A tryptophan, set in a helix among polar neighbours, offers its broad indole ring to any protein that approaches this site on tryptophanase from Mycolicibacterium fortuitum. The target, possibly just one domain of the enzyme, is paired here with an antibody Fv.

Target sequence: MNRSLELSLAWDLVESATRYLSPETRAWLCAHIGAGELDTAIRTVLPRLAAHKAELPEGVVVGLQDWLRGYEGSA

Starting Fv: VH: QVQLQQSAAELARPGASVKMSCKASGYIDTGSDAHWVKQRPGQGLEWIGYILPSINPAEYNQNFKDKTTLTADKSSSTAYMQLNSLTSEDSAVYYCARGLLGNRGEYWGQGTLVTVSA VL: DIVLTQSPASLAVSLGQRATISCRASESVTFVGFKLLNWFQQTPGQPPKLLIYGASKLESGVPARFSGSGSGTDFSLNIHPMEEDDTAMYFCQQGIMPEPTFGGGTKLEIK

The two are predicted to dock like this:
């Protein structure tokens, strides 16, 4: 997944998680995304989405599945 | 190598409170939550809640929300759990762990034994 | 909550034979195509030790005689060949909501 798509995915995931995040956690994620620390941000928000069985838009699901394949398969 | 060092065993009376710690040393992902797990003697494992040590607040199992308070010290990578209004049902080993939700759960502390006796 | 039911509760296996431990989830433990099911070993007086993550992926440093399989709601831990050091409690654990849960455990011992 290229960096532009990964950036977009990170923002989409944080948006999907908003109602499950404290203001402090959301600010932390936004700061990391803004600093280009996309892997850290995605790995932090995913457990919260999973924990709440968050409803994700189809485009976000597809992007996340692509990211996860690259993450696990790239090694 | 990551190590989670938990504080020493606690002996307490009913109605008291105890506060235990879990300090991470070595490299650990700053996005990794610190989880707390209860195990009574000869029993299974119960998840209590988690906190991201870089950030407060915490998330709790509903059954522990009134029993426990999770906090963290960002500068020392230390998570804390306080148990309130102790009863004999709180006598257990309490583990901290990292990597449970969405992570692999590969790092566990040695456990803190809490004994509540009259 | 997702209930994890392990079977059997206790299992005795001869040295060198295969041990199979089952974990059934009350609903799917899959999130966006990933199986959020882990297996832990616990010996008395020790914390749990991760063996298998993602249903089937072997944690670093764990012997290859441990393997995991399954999908949907039905999962298995296999140990082959059984060795003396494998006498322990084994727990499955799921990382889906509203809270992570653990199976009730399986006591595995040498027959």

The prefixes H: and L: mark the binder's heavy and light chains, and unprefixed residues belong to the target. Numbering runs sequentially along each chain. Every structure and effect described here is computed rather than measured.

At the start, H:Ser54 and H:Ile55 rest against Trp28, while L:Phe31, L:Val32 and L:Phe34 meet a nonpolar stretch that includes Leu49, Val61, Leu64 and Leu68. Salt bridges reach Arg43, Arg48, Lys53 and Glu72.

In the first round, for the variant with H:isoleucine 55 to leucine and H:glycine 102 to arginine, predicted binding deteriorates. No reliable pose emerges, and the starting Fv remains the working design. The glycine lies by Pro47, between Arg43 and Arg48, where another positive charge may be unwelcome.

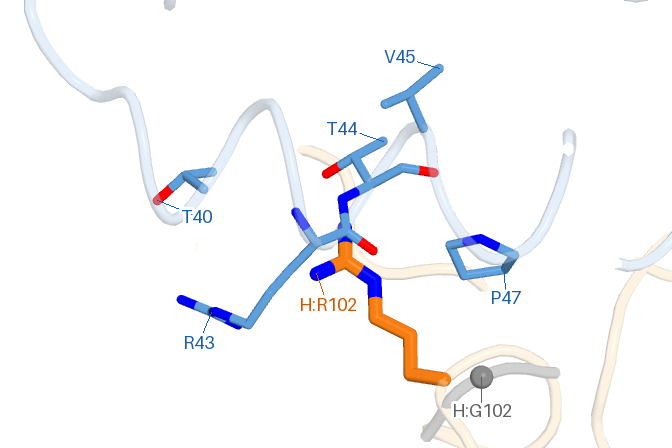
H:glycine 102 to arginine is shown near Arg43, Thr44 and Pro47, with the old side chain gray, the new one orange and target residues blue. The close-ups each come from a single predicted structure, whose polar contacts are dashed; the text follows the consensus of the predictions, so the two can differ.

With H:leucine 101 to glutamate, L:phenylalanine 31 to leucine and L:glycine 33 to serine, the binder is expected to grip the target worse. It cannot be placed with confidence and is dropped. Losing the ring against Leu49 and Ala50, or bringing a charge near Pro47, could be responsible.

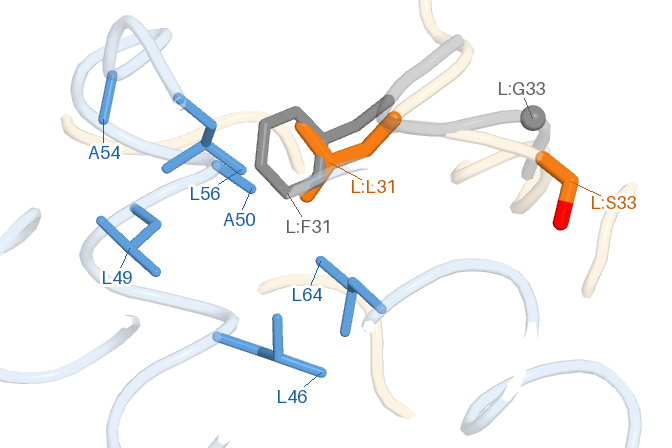
L:phenylalanine 31 to leucine and L:glycine 33 to serine appear with Leu46, Leu49, Ala50 and Leu64.

When H:threonine 30 to proline and L:phenylalanine 31 to tryptophan enter the working design, modelled binding improves greatly. Where phenylalanine meets only Leu49 and Ala50, the indole also reaches Leu46, Lys53, Leu56 and Leu64, and it hydrogen-bonds to the Ala54 backbone, which a phenyl ring cannot do. The proline settles against Trp28, and new backbone hydrogen bonds link L:Ser28 to Lys53 and L:Met97 to Ala51. The shares of the two replacements cannot be separated, and both are kept.

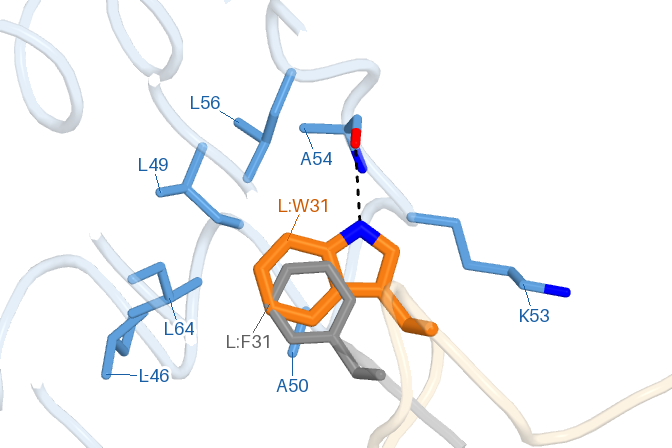
L:phenylalanine 31 to tryptophan is shown among Leu46, Leu49, Ala54, Leu56 and Leu64.

Together, H:tyrosine 50 to phenylalanine, L:tryptophan 31 to phenylalanine and L:phenylalanine 34 to tyrosine seem to diminish predicted affinity sharply. L:Phe31 gives up Leu64 and the bond to Ala54, while L:Tyr34 leaves Leu64 and Leu68, perhaps because its hydroxyl suits them poorly. The pose shifts, breaking the salt bridge from H:Asp33 to Arg48. The variant is set aside.

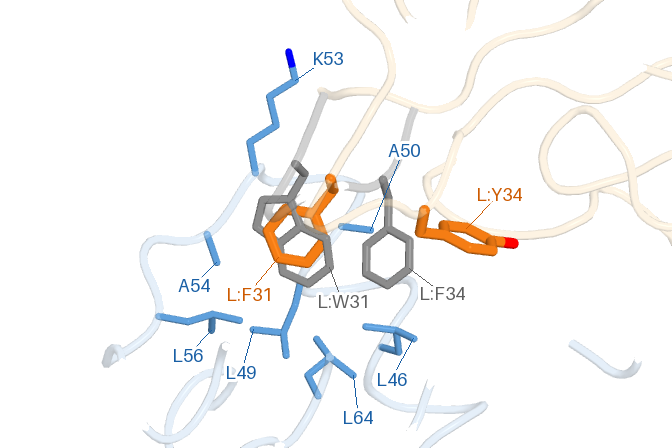
L:tryptophan 31 to phenylalanine and L:phenylalanine 34 to tyrosine appear with Leu49, Ala50, Ala54 and Leu64.

For the variant with H:tyrosine 50 to phenylalanine and H:glycine 102 to alanine, computed binding persists essentially unchanged. Old and new residues alike only graze Arg48 and Pro47, respectively, and neither replacement is kept. This points to the light chain as the source of the previous round's loss.

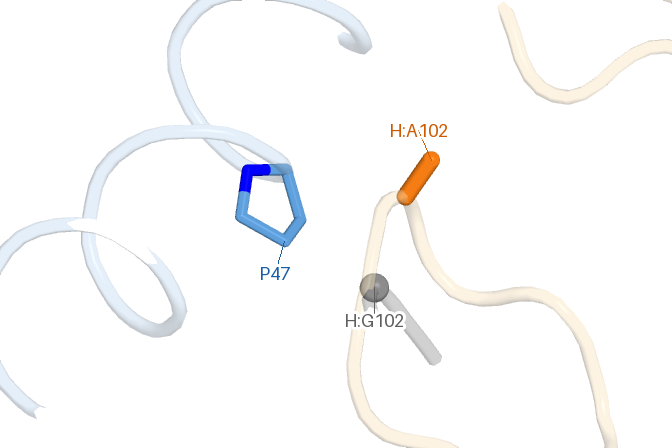
H:glycine 102 to alanine is shown beside Pro47.

With H:isoleucine 55 to valine, L:valine 32 to threonine and L:phenylalanine 34 to isoleucine, the predicted grip is about the same. H:Val55 loses Thr25 and L:Ile34 loses Leu64, but the L:Thr32 backbone bonds to Gln65 and L:Glu27 pairs with Lys53. Gains and losses may cancel, and the working design stands.

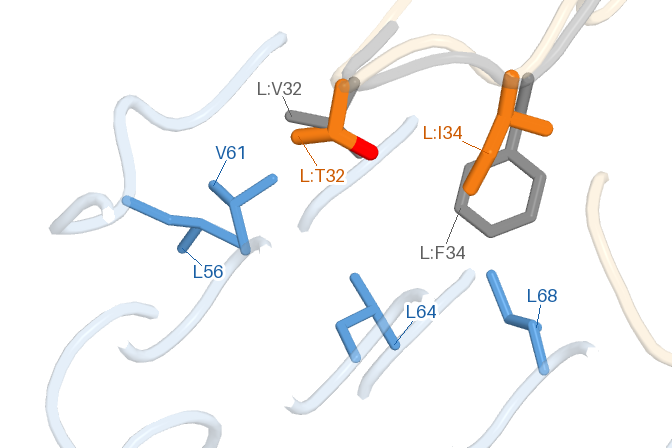
L:valine 32 to threonine and L:phenylalanine 34 to isoleucine appear with Val61, Leu64 and Leu68.

When H:serine 54 to isoleucine and L:tryptophan 31 to glutamate are introduced, modelled binding declines steeply. No dependable pose remains, and both are discarded. A carboxylate is costly to bury among the leucines that surround the indole, although the bulkier residue beside Trp28 may also contribute.

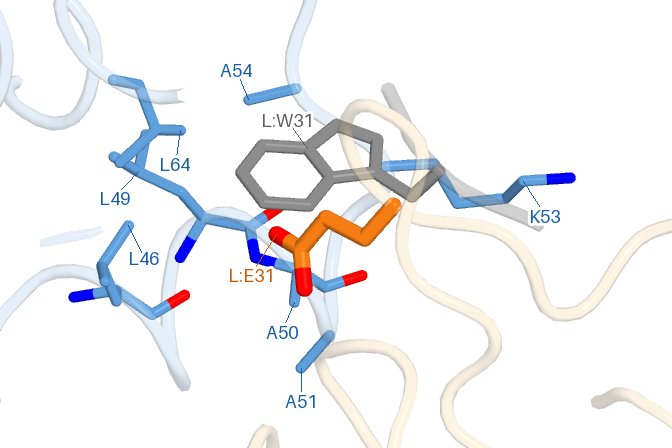
L:tryptophan 31 to glutamate is shown among Leu46, Leu49, Lys53 and Leu64.

The pair H:glutamate 59 to leucine and L:threonine 30 to tryptophan seems to diminish computed affinity severely and is not kept. The original residues merely brush His52 and Lys53, respectively, and the variant has no trustworthy pose, so the contacts do not explain the loss.

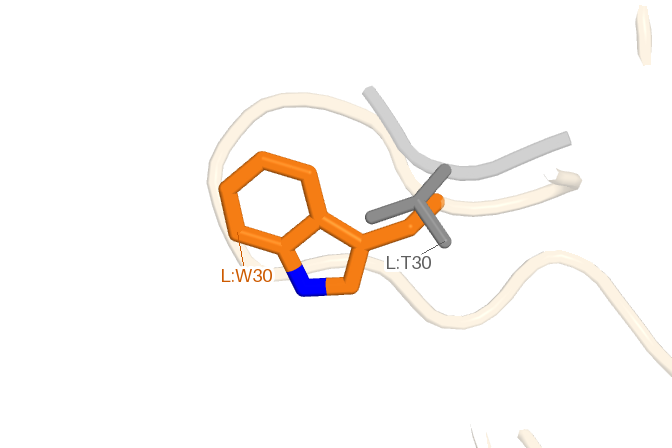
L:threonine 30 to tryptophan is shown with no target residue close enough to draw.

For the variant with H:leucine 52 to serine, L:valine 32 to alanine and L:glycine 95 to asparagine, predicted binding deteriorates greatly. Its placement is uncertain, and it too is dropped. Shorter side chains may sacrifice contact at Val61 or near Thr44 and Arg48, while asparagine could crowd Ala51.

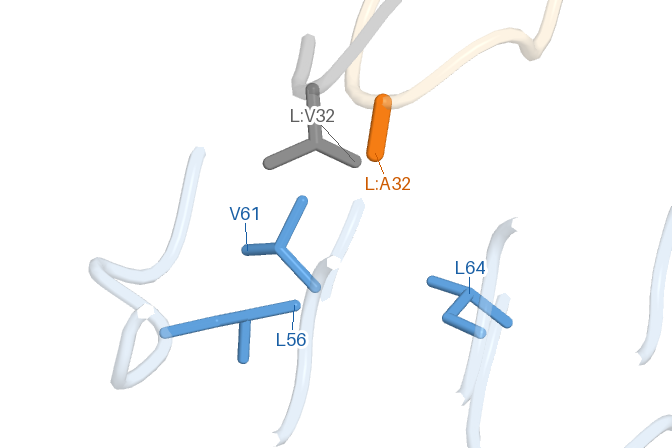
L:valine 32 to alanine appears with Leu56, Val61 and Leu64.

With H:tyrosine 50 to tryptophan and H:proline 57 to aspartate, the binder is predicted to grip better. The indole lies against Pro47 and Arg48, where tyrosine hardly reaches the arginine. Aspartate turns a glancing contact with Ser22 into hydrogen bonds with Ser22 and Thr25, whose hydroxyls are natural partners for a carboxylate. Either replacement may help, and both join the working design.

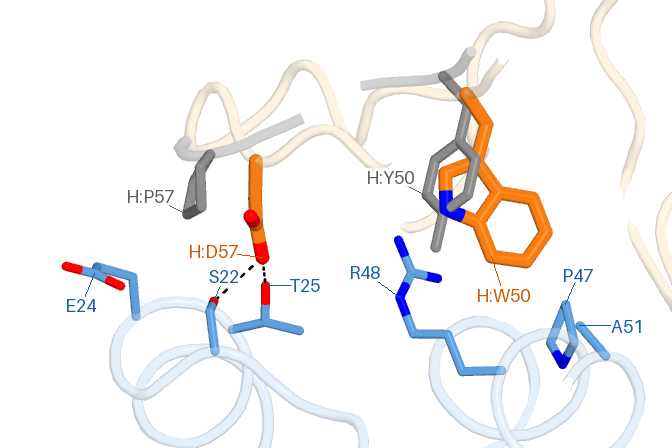
H:tyrosine 50 to tryptophan and H:proline 57 to aspartate appear with Ser22, Thr25, Pro47 and Arg48.

When H:glycine 102 to leucine, L:glycine 33 to phenylalanine and L:isoleucine 96 to leucine are introduced, modelled binding improves. The glycines offer little contact, whereas H:Leu102 covers Leu46 and Pro47, and L:Phe33 spans Val61, Leu64, Gln65 and Leu68. L:Leu96 trades Lys53 for Ala50, and H:Leu101 gains Trp67. The newly buried nonpolar surface plausibly outweighs losses such as the contact of L:Trp31 with Leu64. All three are carried forward.

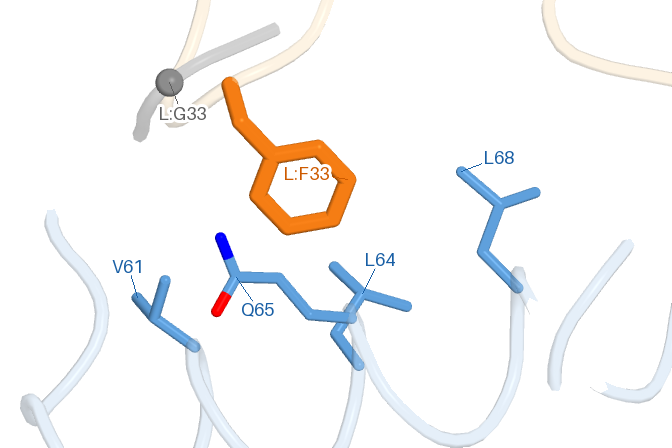
L:glycine 33 to phenylalanine is shown with Val61, Leu64, Gln65 and Leu68.

The pair H:aspartate 29 to serine and L:methionine 97 to glutamate seems to leave predicted affinity intact. Hydrogen bonds and close contacts with Thr40 and Ala51 fade, which suggests that they are dispensable, though H:Leu101 may compensate by meeting Arg43. Neither is adopted.

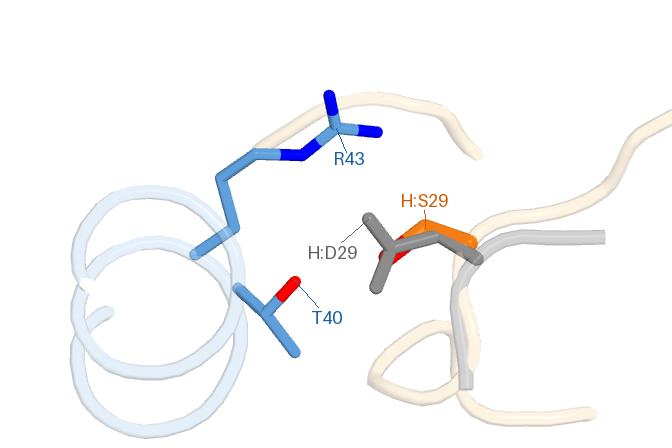
H:aspartate 29 to serine appears beside Thr40 and Arg43.

For the variant with H:proline 30 to glutamine and L:methionine 97 to serine, computed binding stays about level. Glutamine lies closer against Trp28 and bonds to His32. Serine, like methionine, bonds to the Ala51 backbone, and it also touches His52 and Lys53. These additions bring no evident benefit and are not retained.

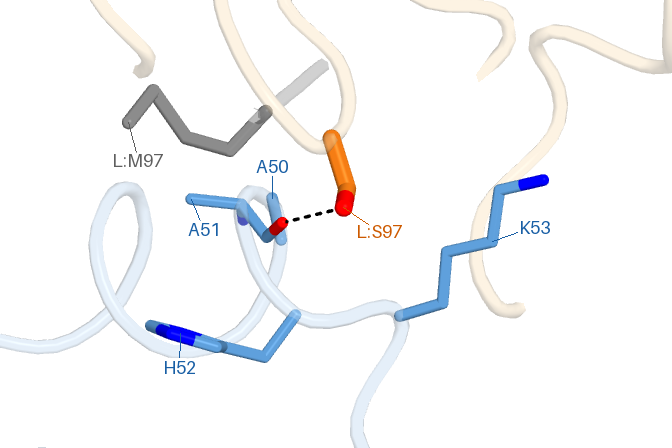
L:methionine 97 to serine is shown with Ala51, His52 and Lys53.

With H:leucine 102 to isoleucine and L:phenylalanine 33 to glutamate, the binder is expected to grip worse. Isoleucine keeps Leu46 but loses Pro47. Glutamate bonds to Gln65 but abandons Val61, Leu64 and Leu68, probably a poor exchange on so nonpolar a surface. The working design is unchanged.

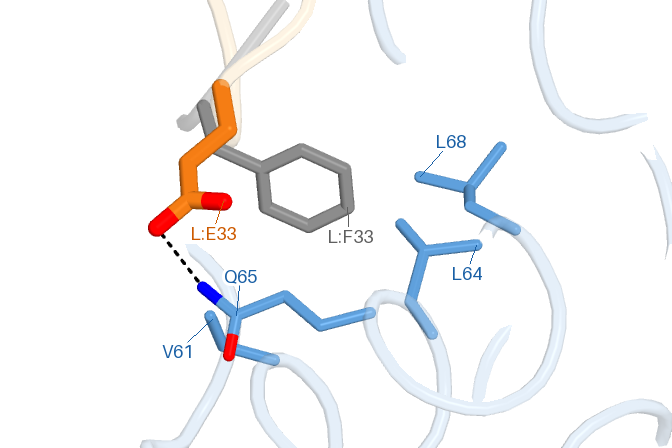
L:phenylalanine 33 to glutamate appears with Val61, Leu64, Gln65 and Leu68.

When H:glycine 31 to isoleucine, H:asparagine 103 to leucine and L:methionine 97 to valine are introduced, predicted binding declines. H:Ile31 presses against Trp28, Thr40 and Arg43, possibly crowding its loop, and H:Asp29 loses Thr40. H:Leu103 finds no lasting partner, while L:Val97 preserves the bond to Ala51. The cause is unclear, and none is kept.

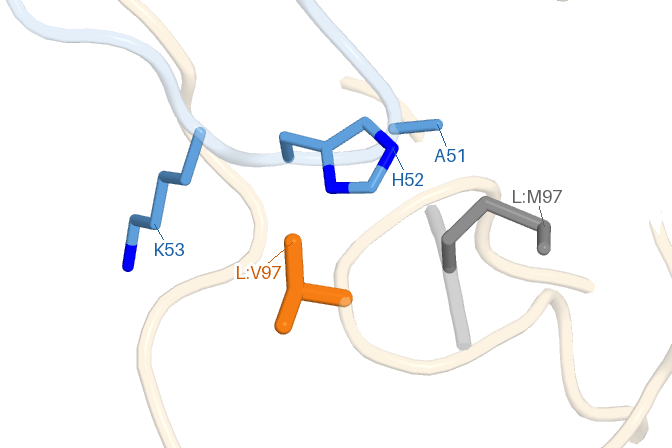
L:methionine 97 to valine is shown beside Ala51, His52 and Lys53.

Together, H:serine 54 to glutamate, H:isoleucine 55 to threonine and L:methionine 97 to glutamate seem to leave modelled affinity intact. Both heavy-chain residues stay against Trp28 and add hydrogen bonds, to Trp28 and Thr25 respectively, while the hold on Ala51 loosens. The new bonds may only repay the cost of shedding water, and the working design stands.

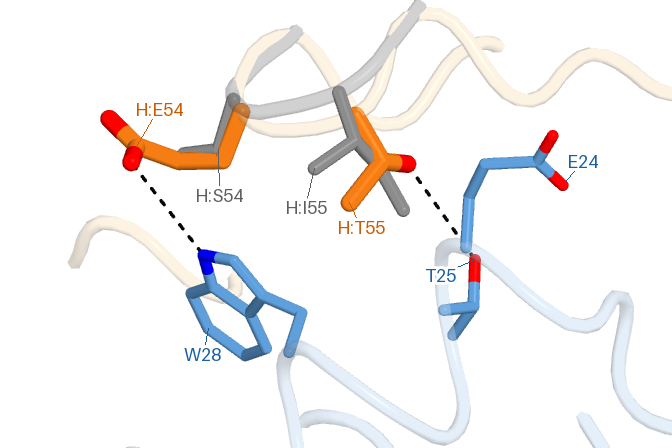
H:isoleucine 55 to threonine and H:serine 54 to glutamate appear with Glu24, Thr25 and Trp28.

For the variant with H:aspartate 29 to phenylalanine and L:methionine 97 to isoleucine, computed binding deteriorates. Isoleucine keeps the bond to Ala51, but phenylalanine exchanges Thr40 for Arg43, H:Leu101 loses Trp67 and L:Leu96 loses Ala50. Since H:Ser29 gives up Thr40 without apparent cost, disturbance by the bulky ring is a likelier cause than the missing bond. Both are discarded.

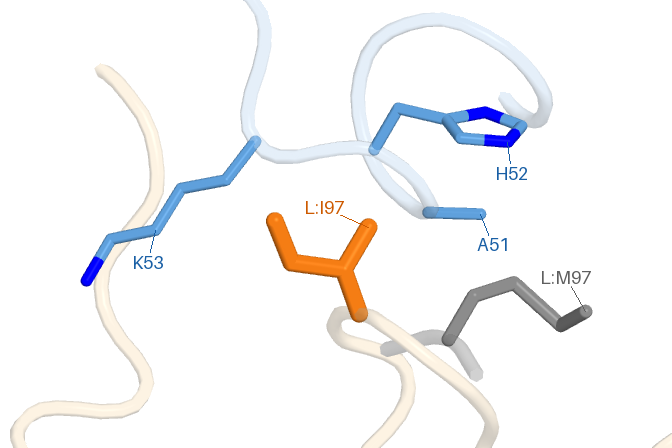
L:methionine 97 to isoleucine is shown with Ala51, His52 and Lys53.

With H:glycine 31 to alanine, H:serine 54 to glutamate and H:isoleucine 55 to threonine, the predicted grip is about the same. Alanine fits against Thr40, Arg43 and Thr44, and the bonds to Trp28 and Thr25 reappear, but H:Asp29 lets go of Thr40. The exchange appears even, and the variant is not adopted.

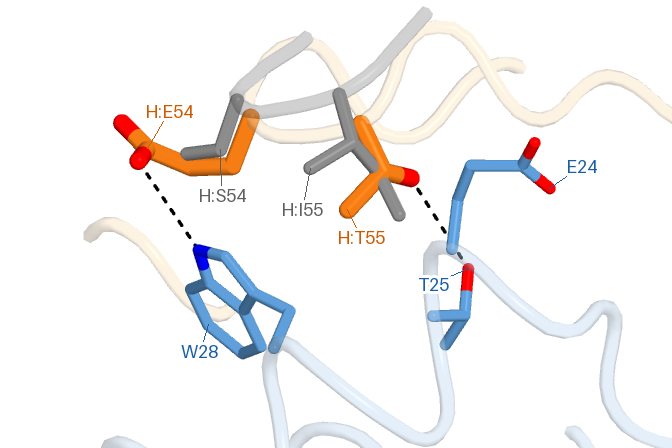
H:isoleucine 55 to threonine and H:serine 54 to glutamate are shown near Glu24, Thr25 and Trp28.

The best design overall is the working design from the eleventh round, predicted to bind far better than the start and modelled with a confident interface. It carries H:Pro30, H:Trp50, H:Asp57, H:Leu102, L:Trp31, L:Phe33 and L:Leu96.

Final Fv: VH: QVQLQQSAAELARPGASVKMSCKASGYIDPGSDAHWVKQRPGQGLEWIGWILPSINDAEYNQNFKDKTTLTADKSSSTAYMQLNSLTSEDSAVYYCARGLLLNRGEYWGQGTLVTVSA VL: DIVLTQSPASLAVSLGQRATISCRASESVTWVFFKLLNWFQQTPGQPPKLLIYGASKLESGVPARFSGSGSGTDFSLNIHPMEEDDTAMYFCQQGLMPEPTFGGGTKLEIK

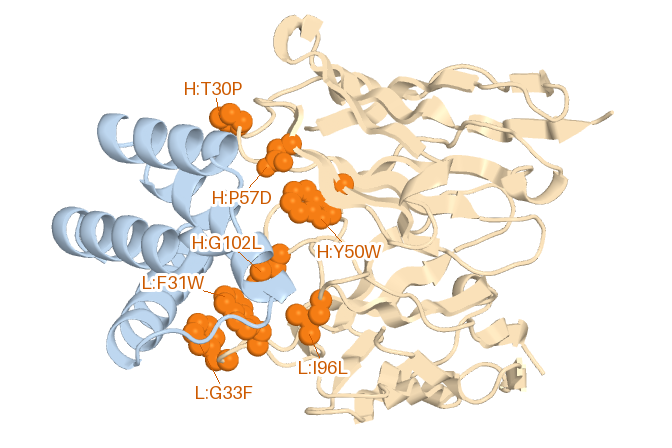
The final complex shows the target in pale blue, the binder in pale orange and the side chains that differ from the start as orange spheres.

The predictions favor broad nonpolar contact with the target's leucine-rich helices, although every gain comes from grouped replacements. The light chain supplies L:Trp31, which lies among Leu46, Leu49 and Leu56 and bonds to the Ala54 backbone, and the rings of L:Phe33 and L:Phe34 over Leu64 and Leu68. The heavy chain supplies aliphatic H:Leu102 at Leu46 and Pro47, aromatic H:Trp50 at Arg48, and a hydrogen-bond acceptor, H:Asp57, for Ser22 and Thr25. Salt bridges to Arg48, Lys53 and Glu72 complete the interface.

Polar alternatives appear tolerated at H:Ser54, H:Ile55 and L:Met97, without gain. The predictions disfavor variants that put a charge in place of L:Trp31, L:Phe33 or H:Leu102, shrink L:Trp31, or bring large nonpolar side chains to H:Asp29, H:Gly31 or L:Thr30.